# Fitting a minibinder to skeletal muscle troponin C

A lone cysteine sits in this site on troponin C, the calcium sensor of skeletal muscle, amid greasy side chains and many glutamates. The binder is a 78-residue miniprotein that meets the site with two helices. The structures and binding effects described here may be plausible, but all are computed rather than measured.

Target sequence: IEEMLAEFKAAFDMFDTDGGGDISTKELGTVMRMLGQNPTREELEEIIEEVDEDGSGSIDFEEFLVMMVRLLKEDQAGKSEEELAECFRVLDRNGDGYIDRDEFAEIIRSTGESISEEEIDELLKDGDKNNDGMLDFDEFLKMMENVQ

Starting binder: SERLRRLAAGLSRMHDKYAALFEEYDRKLREARRNGDDEELIREYRMKRYYALFFSHGFLLAYLDTMAAIEEEEARQQ

Predicted complex (target, then binder):
Amino acid sequence: IEEMLAEFKAAFDMFDTDGGGDISTKELGTVMRMLGQNPTREELEEIIEEVDEDGSGSIDFEEFLVMMVRLLKEDQAGKSEEELAECFRVLDRNGDGYIDRDEFAEIIRSTGESISEEEIDELLKDGDKNNDGMLDFDEFLKMMENVQ
Amino acid sequence: SERLRRLAAGLSRMHDKYAALFEEYDRKLREARRNGDDEELIREYRMKRYYALFFSHGFLLAYLDTMAAIEEEEARQQ
Repeated sequence: IEEMLAEFKAAFDMFDTDGGGDISTKELGTVMRMLGQNPTREELEEIIEEVDEDGSGSIDFEEFLVMMVRLLKEDQAGKSEEELAECFRVLDRNGDGYIDRDEFAEIIRSTGESISEEEIDELLKDGDKNNDGMLDFDEFLKMMENVQ
Repeated sequence: SERLRRLAAGLSRMHDKYAALFEEYDRKLREARRNGDDEELIREYRMKRYYALFFSHGFLLAYLDTMAAIEEEEARQQ
């Protein structure tokens, strides 16, 4: 954390050309890329709108720091959640909000692996807490925790 | 779009993670069977191997679907 704060400060200071304690929002994308981020144009526009509420075109270090910490936390959560939701959406071939037993079995068998009906039931029993023979998104997430 | 490309990169990382877990549990399962280990441990590794396979393939399919969407979007813009 302390090294991260020092890195953020060093990058911010490189663009604080007059030493006034702020940088132009136009430089924000460049500063973020120096820190290993790769925001999309759309993300950068959203960020600028949020931090530059008064339209000043500038951001001080405290605003920059709060933004970076929040974005790192949101990007981590959003990336994992978005990725998991996309995975679930693709596996839910009939689009009913559940992965049924046949879809679960087909995923495994499409890899070339054999799996018995008893093994499929065993796998679903651990994840299917409401015993309906189907996995909703919450049960899908809990199955991922079982892999660890 | 850039959003779709970030999603594809994340899906690829998740696939790699679960593919590595599959290999780890496949190895552990083979060793446990060779060593004559406890049946509960063998069952645990077999189940986790199947879970890792399921998620690895799910992320692969999502990745391929996302890449197809990127290619379609780029074709429209040309």

Each step mutates the reference, meaning the best binder so far, and is judged against it.

## Step 1: M47R

Is M47R likely to harm binding?

Prediction: No, it is likely neutral. On binder helix 2, Met47 lies against the target's Glu122 and Leu123. Arginine keeps the leucine contact and exchanges Glu122 for a salt bridge to Asp126, apparently an even trade. The reference stands.

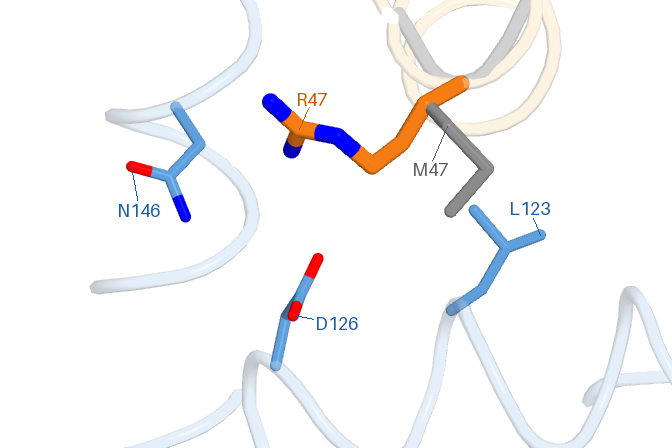
M47R near target Leu123, Asp126 and Asn146, with the old binder laid onto the new pose, the old side chain gray, the new one orange and target residues blue. These views use one predicted model apiece and draw its polar contacts as dashes; the description keeps to bonds found in a majority of the models.

## Step 2: F22M

If we introduce F22M, should we expect the binder to improve?

Prediction: No, expect no meaningful change. Phenylalanine and methionine at this helix 1 position both just graze the target's Glu113, so little seems to be at stake. Phe22 stays.

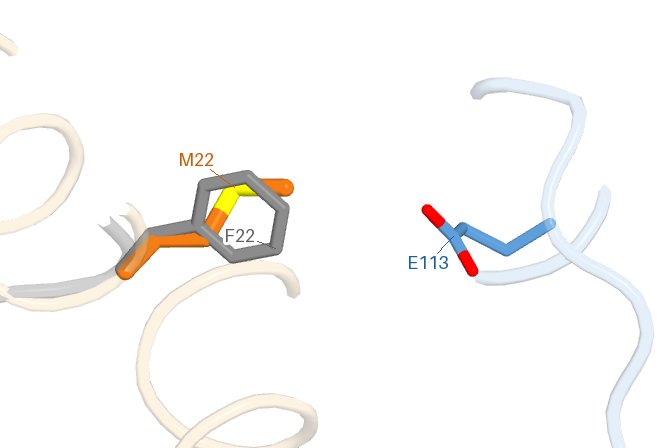
F22M beside target Glu113, with the old binder overlaid on the new pose.

## Step 3: K17D and R43W

Do K17D and R43W together raise affinity?

Prediction: No, predicted affinity holds level. On helix 1, Lys17 only brushes the target's Gln148, and aspartate finds no lasting partner. On helix 2, Trp43 gives up arginine's salt bridge to target Glu122 but rests against Glu119 and Glu122, which may compensate. Neither mutation is kept.

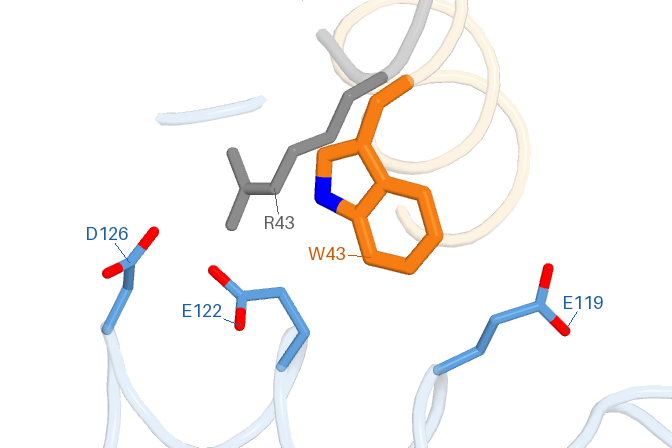
R43W with target Glu119, Glu122 and Asp126.

## Step 4: R43Y, H57E and A62I

Are R43Y, H57E and A62I likely to be harmful?

Prediction: Yes, the set likely weakens binding. All lie on helix 2. Tyr43 still touches the target's Glu122 without a salt bridge, and Glu57 loses histidine's hydrogen bond to target Ser110. The bulkier Ile62 meets target Cys87 and Val90, where alanine meets Glu86 and Cys87. Lost polar bonds or crowding could be responsible, but no single mutation can be blamed. The set is dropped.

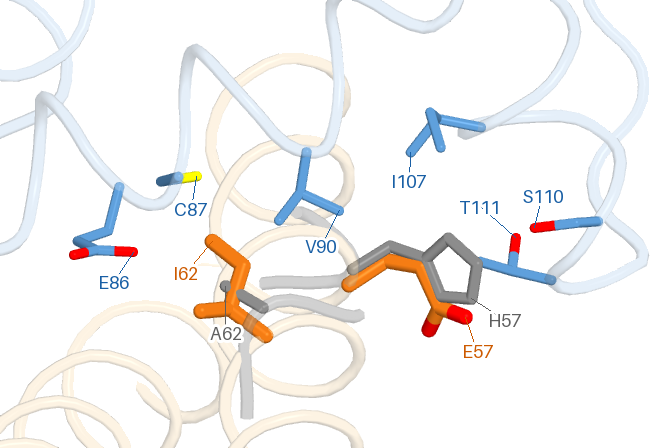
H57E and A62I among target Glu86, Cys87, Val90, Ile107, Ser110 and Thr111.

## Step 5: L7R, K48R and F54P

Should we expect improvement from L7R, K48R and F54P?

Prediction: No, expect a decline, and the complex cannot be modelled reliably. In the reference, binder Leu7 lies along target Glu82, Glu83 and Glu86, while Lys48 skims Asn146 and Val147. Binder Phe54 fills a pocket of target Leu91, Phe104, Ile107 and Phe140. Proline is the natural suspect, since it removes that ring and tends to break helices, but it is not tested alone. All are discarded.

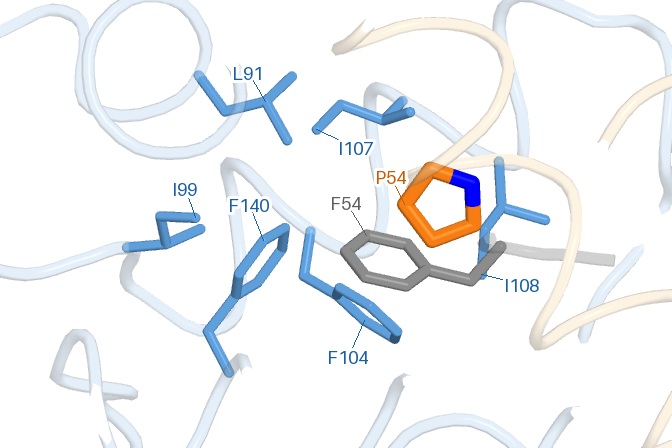
F54P at target Leu91, Ile99, Phe104, Ile107, Ile108 and Phe140.

## Step 6: R6K

Is R6K a gain-of-affinity substitution?

Prediction: No, modelled affinity is essentially unchanged. The swap preserves a positive charge on helix 1, and neither side chain holds a steady contact with the target. Arg6 remains.

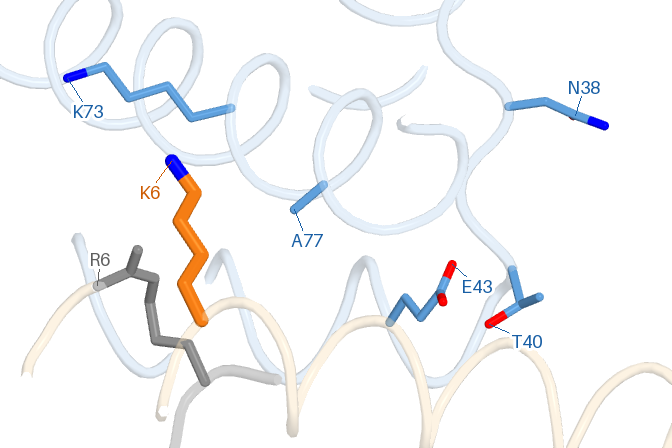
R6K with target Asn38, Thr40, Glu43, Lys73 and Ala77.

## Step 7: H57F

Is H57F likely to hurt binding?

Prediction: No, it is likely neutral. Like histidine, phenylalanine leans on the target's Ile107 and Thr111, and it touches Ser110 without hydrogen bonding to it. That bond appears dispensable, at least when a larger nonpolar ring takes over. The reference is unchanged.

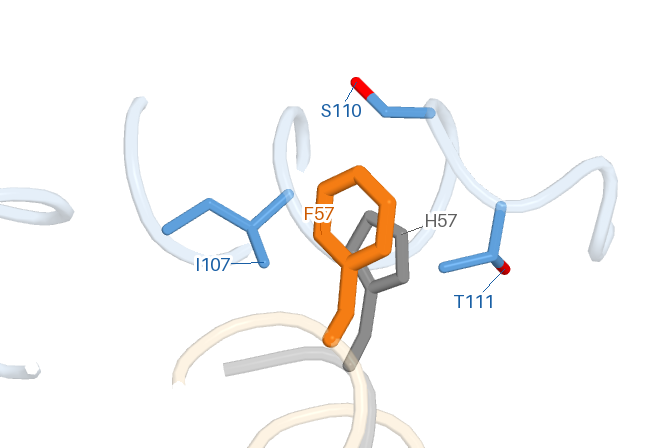
H57F against target Ile107, Ser110 and Thr111.

## Step 8: R3E and M47R

If we combine R3E with M47R, should the binder improve?

Prediction: No, expect much the same result. Glu3, near the start of helix 1, forfeits arginine's salt bridge to target Glu82, while Arg47 again pairs with target Asp126. Because M47R alone is neutral, the Glu82 bridge probably contributes little. Neither is adopted.

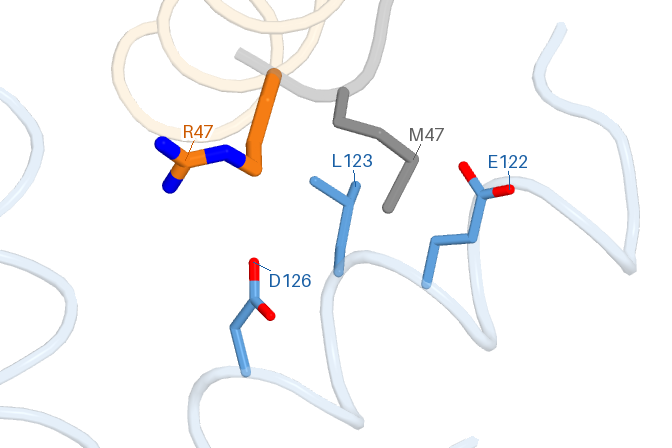
M47R with target Glu122, Leu123 and Asp126.

## Step 9: R49Y

Does R49Y increase affinity?

Prediction: No, computed affinity stays about the same. On helix 2, Arg49 forms a salt bridge with Glu113 in a target loop. Tyrosine lies against that glutamate and hydrogen bonds to it, which seems to serve equally well. Arg49 stays.

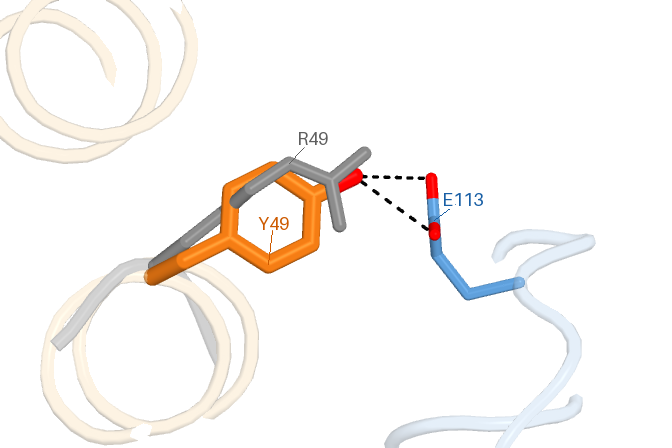
R49Y beside target Glu113.

## Step 10: R6H

Is R6H likely to be harmful to binding?

Prediction: No, it is likely neutral. Histidine reaches the target's Lys79, whereas arginine has no regular partner. Evidently an added contact need not bring an advantage, and the mutation is set aside.

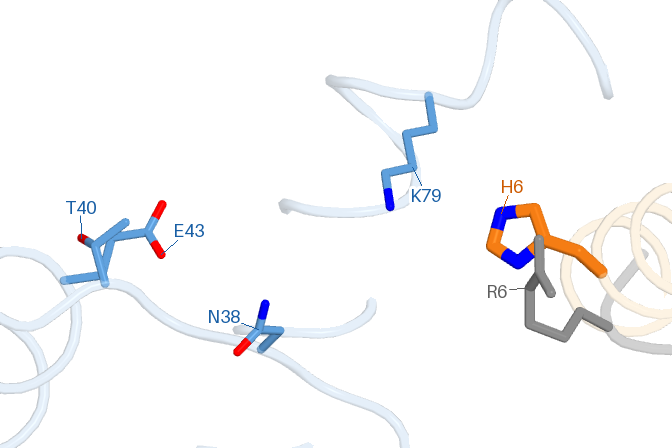
R6H with target Asn38, Thr40, Glu43 and Lys79.

## Step 11: Y51F and F54I

Should Y51F with F54I make a better binder?

Prediction: No, expect no real change. In mid-helix 2, Phe51 loses tyrosine's hydrogen bond to the backbone of target Leu123 but still touches Leu123, Met143 and Val147. Ile54 contacts target Phe104, Ile107 and Ile108, no longer reaching Leu91 or Phe140. The pocket seems to accept a smaller hydrophobic residue, at least in this pairing. The reference stands.

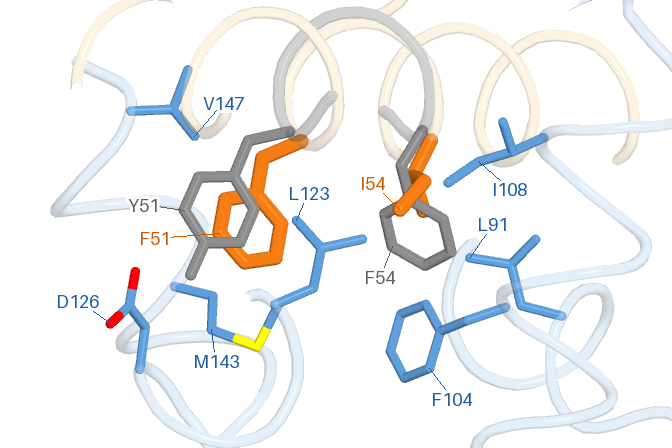
F54I and Y51F among target Leu91, Phe104, Ile108, Leu123, Met143 and Val147.

## Step 12: E2R

Is E2R a gain-of-affinity substitution?

Prediction: Yes, predicted affinity improves. Glu2, at the tip of helix 1, has no stable partner. Arginine lies against the target's Glu46 and forms a salt bridge with Glu49, and binder Tyr51 gains a hydrogen bond to target Asp126. Replacing a negative charge with a positive one beside an acidic patch plausibly explains the gain. E2R enters the reference.

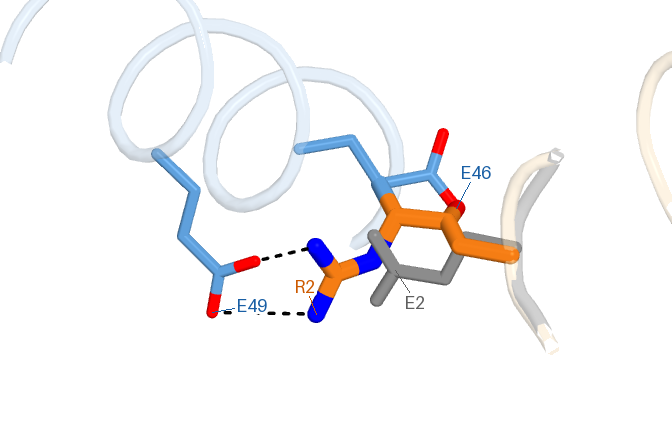
E2R near target Glu46 and Glu49, with the old binder overlaid on the new pose.

## Step 13: M14Y and Y25H

Are M14Y and Y25H likely to harm binding?

Prediction: No, they are likely beneficial. Both lie on helix 1. Met14 only skirts the target, whereas tyrosine settles against its Glu83, Leu84 and Met144. His25 preserves tyrosine's hydrogen bond to the backbone of target Val147. Better filling at position 14 is a reasonable explanation, though the mutations are not separated. Both are carried forward.

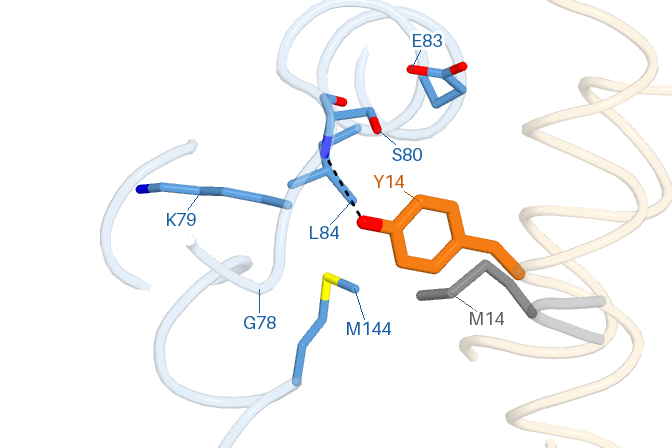
M14Y with target Lys79, Ser80, Glu83, Leu84 and Met144.

## Step 14: Y51Q, F55I and H57E

If we introduce Y51Q, F55I and H57E, should we expect improvement?

Prediction: Yes, improvement is expected. Gln51 stays against the target's Leu123, Met143 and Val147 but loses the backbone hydrogen bond. Ile55 keeps target Met143 and Met144 while releasing Phe140 and Val147. Glu57 keeps target Ile107 and Thr111 without bonding to Ser110.

These losses do not explain the gain. Binder Phe54 now also reaches target Ile99, so smaller neighbours may let it seat better. All three join the reference, including H57E, which belongs to the losing set in step 4.

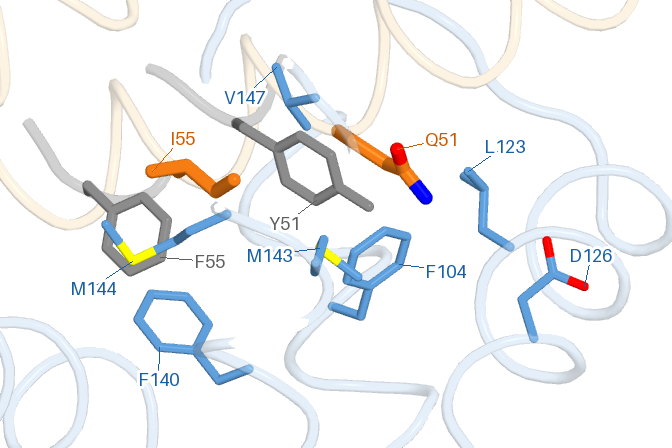
Y51Q and F55I among target Phe104, Leu123, Phe140, Met143, Met144 and Val147.

## Step 15: R3Y and S56A

Do R3Y and S56A add affinity?

Prediction: No, modelled affinity is about level. Tyr3 rests on the target's Glu82 in place of a salt bridge, again suggesting that this charge pair is optional. Position 56 on helix 2 has no persistent target contact as serine or alanine. Neither mutation is retained.

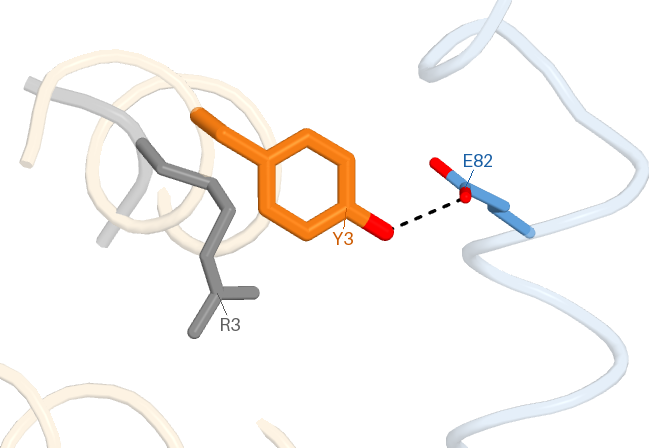
R3Y beside target Glu82.

## Step 16: R2E, I55F and E57H

Is restoring three starting residues with R2E, I55F and E57H likely to be harmful?

Prediction: Yes, binding likely suffers. In the current reference, Arg2 lies against target Glu43, while Glu2 brings a like charge close to target Glu46. Phe55 regains target Phe140 and Val147, and His57 its bond to Ser110, yet the design declines. Repulsion at position 2 would fit step 12, although the other reversions may contribute. The reference is kept.

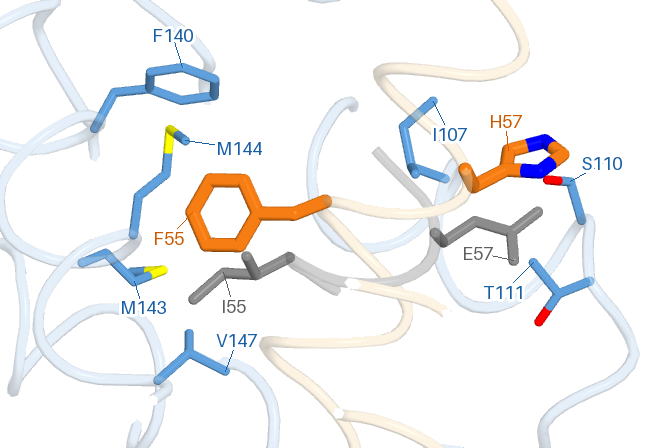
I55F and E57H with target Ile107, Ser110, Thr111, Phe140, Met143, Met144 and Val147.

## Step 17: M47I

Should we expect M47I to improve the binder?

Prediction: No, expect no meaningful change. Isoleucine keeps methionine's contacts with target Glu122 and Leu123 but lets go of Glu119. Methionine, arginine and isoleucine all touch Leu123, which may be all this position needs. Met47 stays.

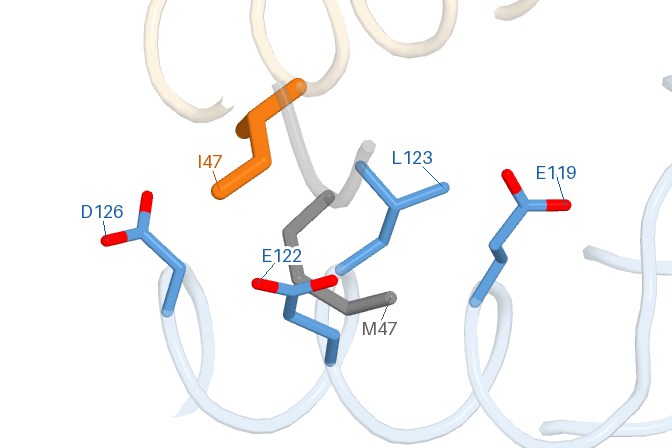
M47I with target Glu119, Glu122, Leu123 and Asp126.

## Step 18: Y50T

Is Y50T a gain-of-affinity substitution?

Prediction: No, computed affinity hardly differs. On helix 2, Tyr50 touches target Ile108, Ile115, Glu119 and Leu123, hydrogen bonding to Glu119 and the Ser114 backbone. Threonine retains only Ile108 and Leu123. Binder Arg46 regains a salt bridge to target Glu122, but the contacts do not clearly explain why so much can be lost without cost. Tyr50 remains.

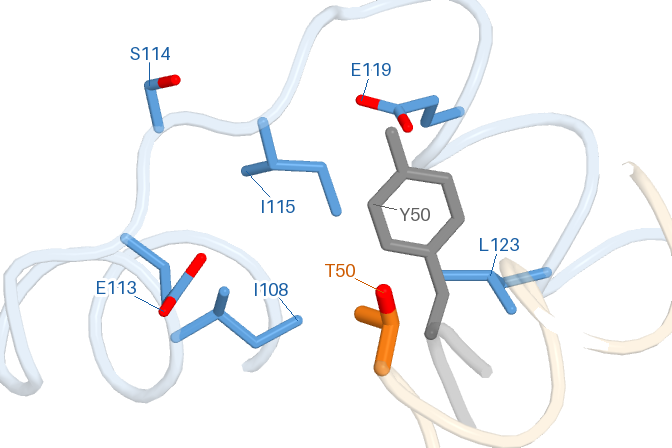
Y50T among target Ile108, Glu113, Ser114, Ile115, Glu119 and Leu123.

## Step 19: R2L, L7Y and F54Y

Are R2L, L7Y and F54Y likely to damage binding?

Prediction: Yes, they are likely harmful together. Leu2 leaves the target's Glu43 and merely brushes Leu35 and Gly36. Tyr7 touches target Glu83 and Glu86, where leucine touches Glu82 and Glu83. Tyr54 keeps phenylalanine's pocket contacts and adds target Met143, but brings a hydroxyl into greasy surroundings. Burying that group or losing the positive charge could each be costly, and this step cannot distinguish them. The set is dropped.

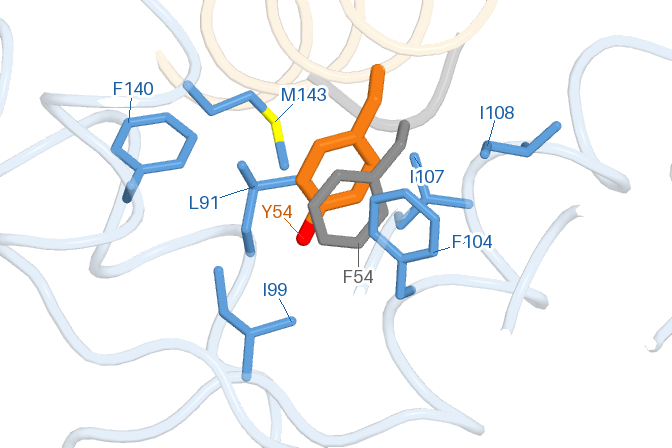
F54Y within target Leu91, Ile99, Phe104, Ile107, Ile108, Phe140 and Met143.

## The best design

The best design comes from step 14 and carries E2R, M14Y, Y25H, Y51Q, F55I and H57E. It is predicted to be far better than the start, with a confidently modelled interface.

Final binder: SRRLRRLAAGLSRYHDKYAALFEEHDRKLREARRNGDDEELIREYRMKRYQALFISEGFLLAYLDTMAAIEEEEARQQ

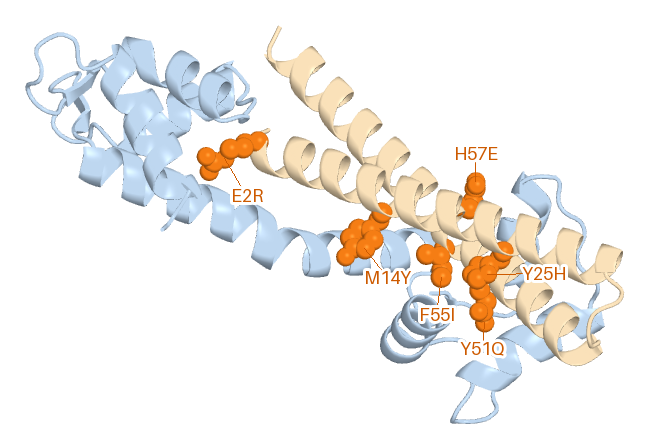
The final complex, with the target pale blue, the binder pale orange and side chains that differ from the start as orange spheres.

## What this target wants

The predictions favor a hydrophobic centre on binder helix 2. Phe54 occupies the pocket of target Leu91, Ile99, Phe104, Ile107, Ile108 and Phe140. Beside it, binder Ile55 covers target Met143 and Met144, and Phe59 lies against Leu84, Cys87 and Met144, though position 59 is never varied. Gln51, Ile55 and Glu57 are favored as a group, despite giving up contacts.

On helix 1, the predictions favor arginine at position 2, facing the target's acidic patch around Glu43, Glu46 and Glu49. This is the only gain traced to a single mutation. They also favor Tyr14, against target Glu83, Leu84 and Met144, in combination with His25. Binder positions 3, 6, 22, 47, 49 and 50 tolerate the alternatives tried.

The predictions argue against a negative charge at binder position 2. More tentatively, since each appears only in a losing combination, they discourage proline or tyrosine at 54, arginine or tyrosine at 7, and isoleucine at 62. Extra contacts alone are a poor guide to predicted binding here.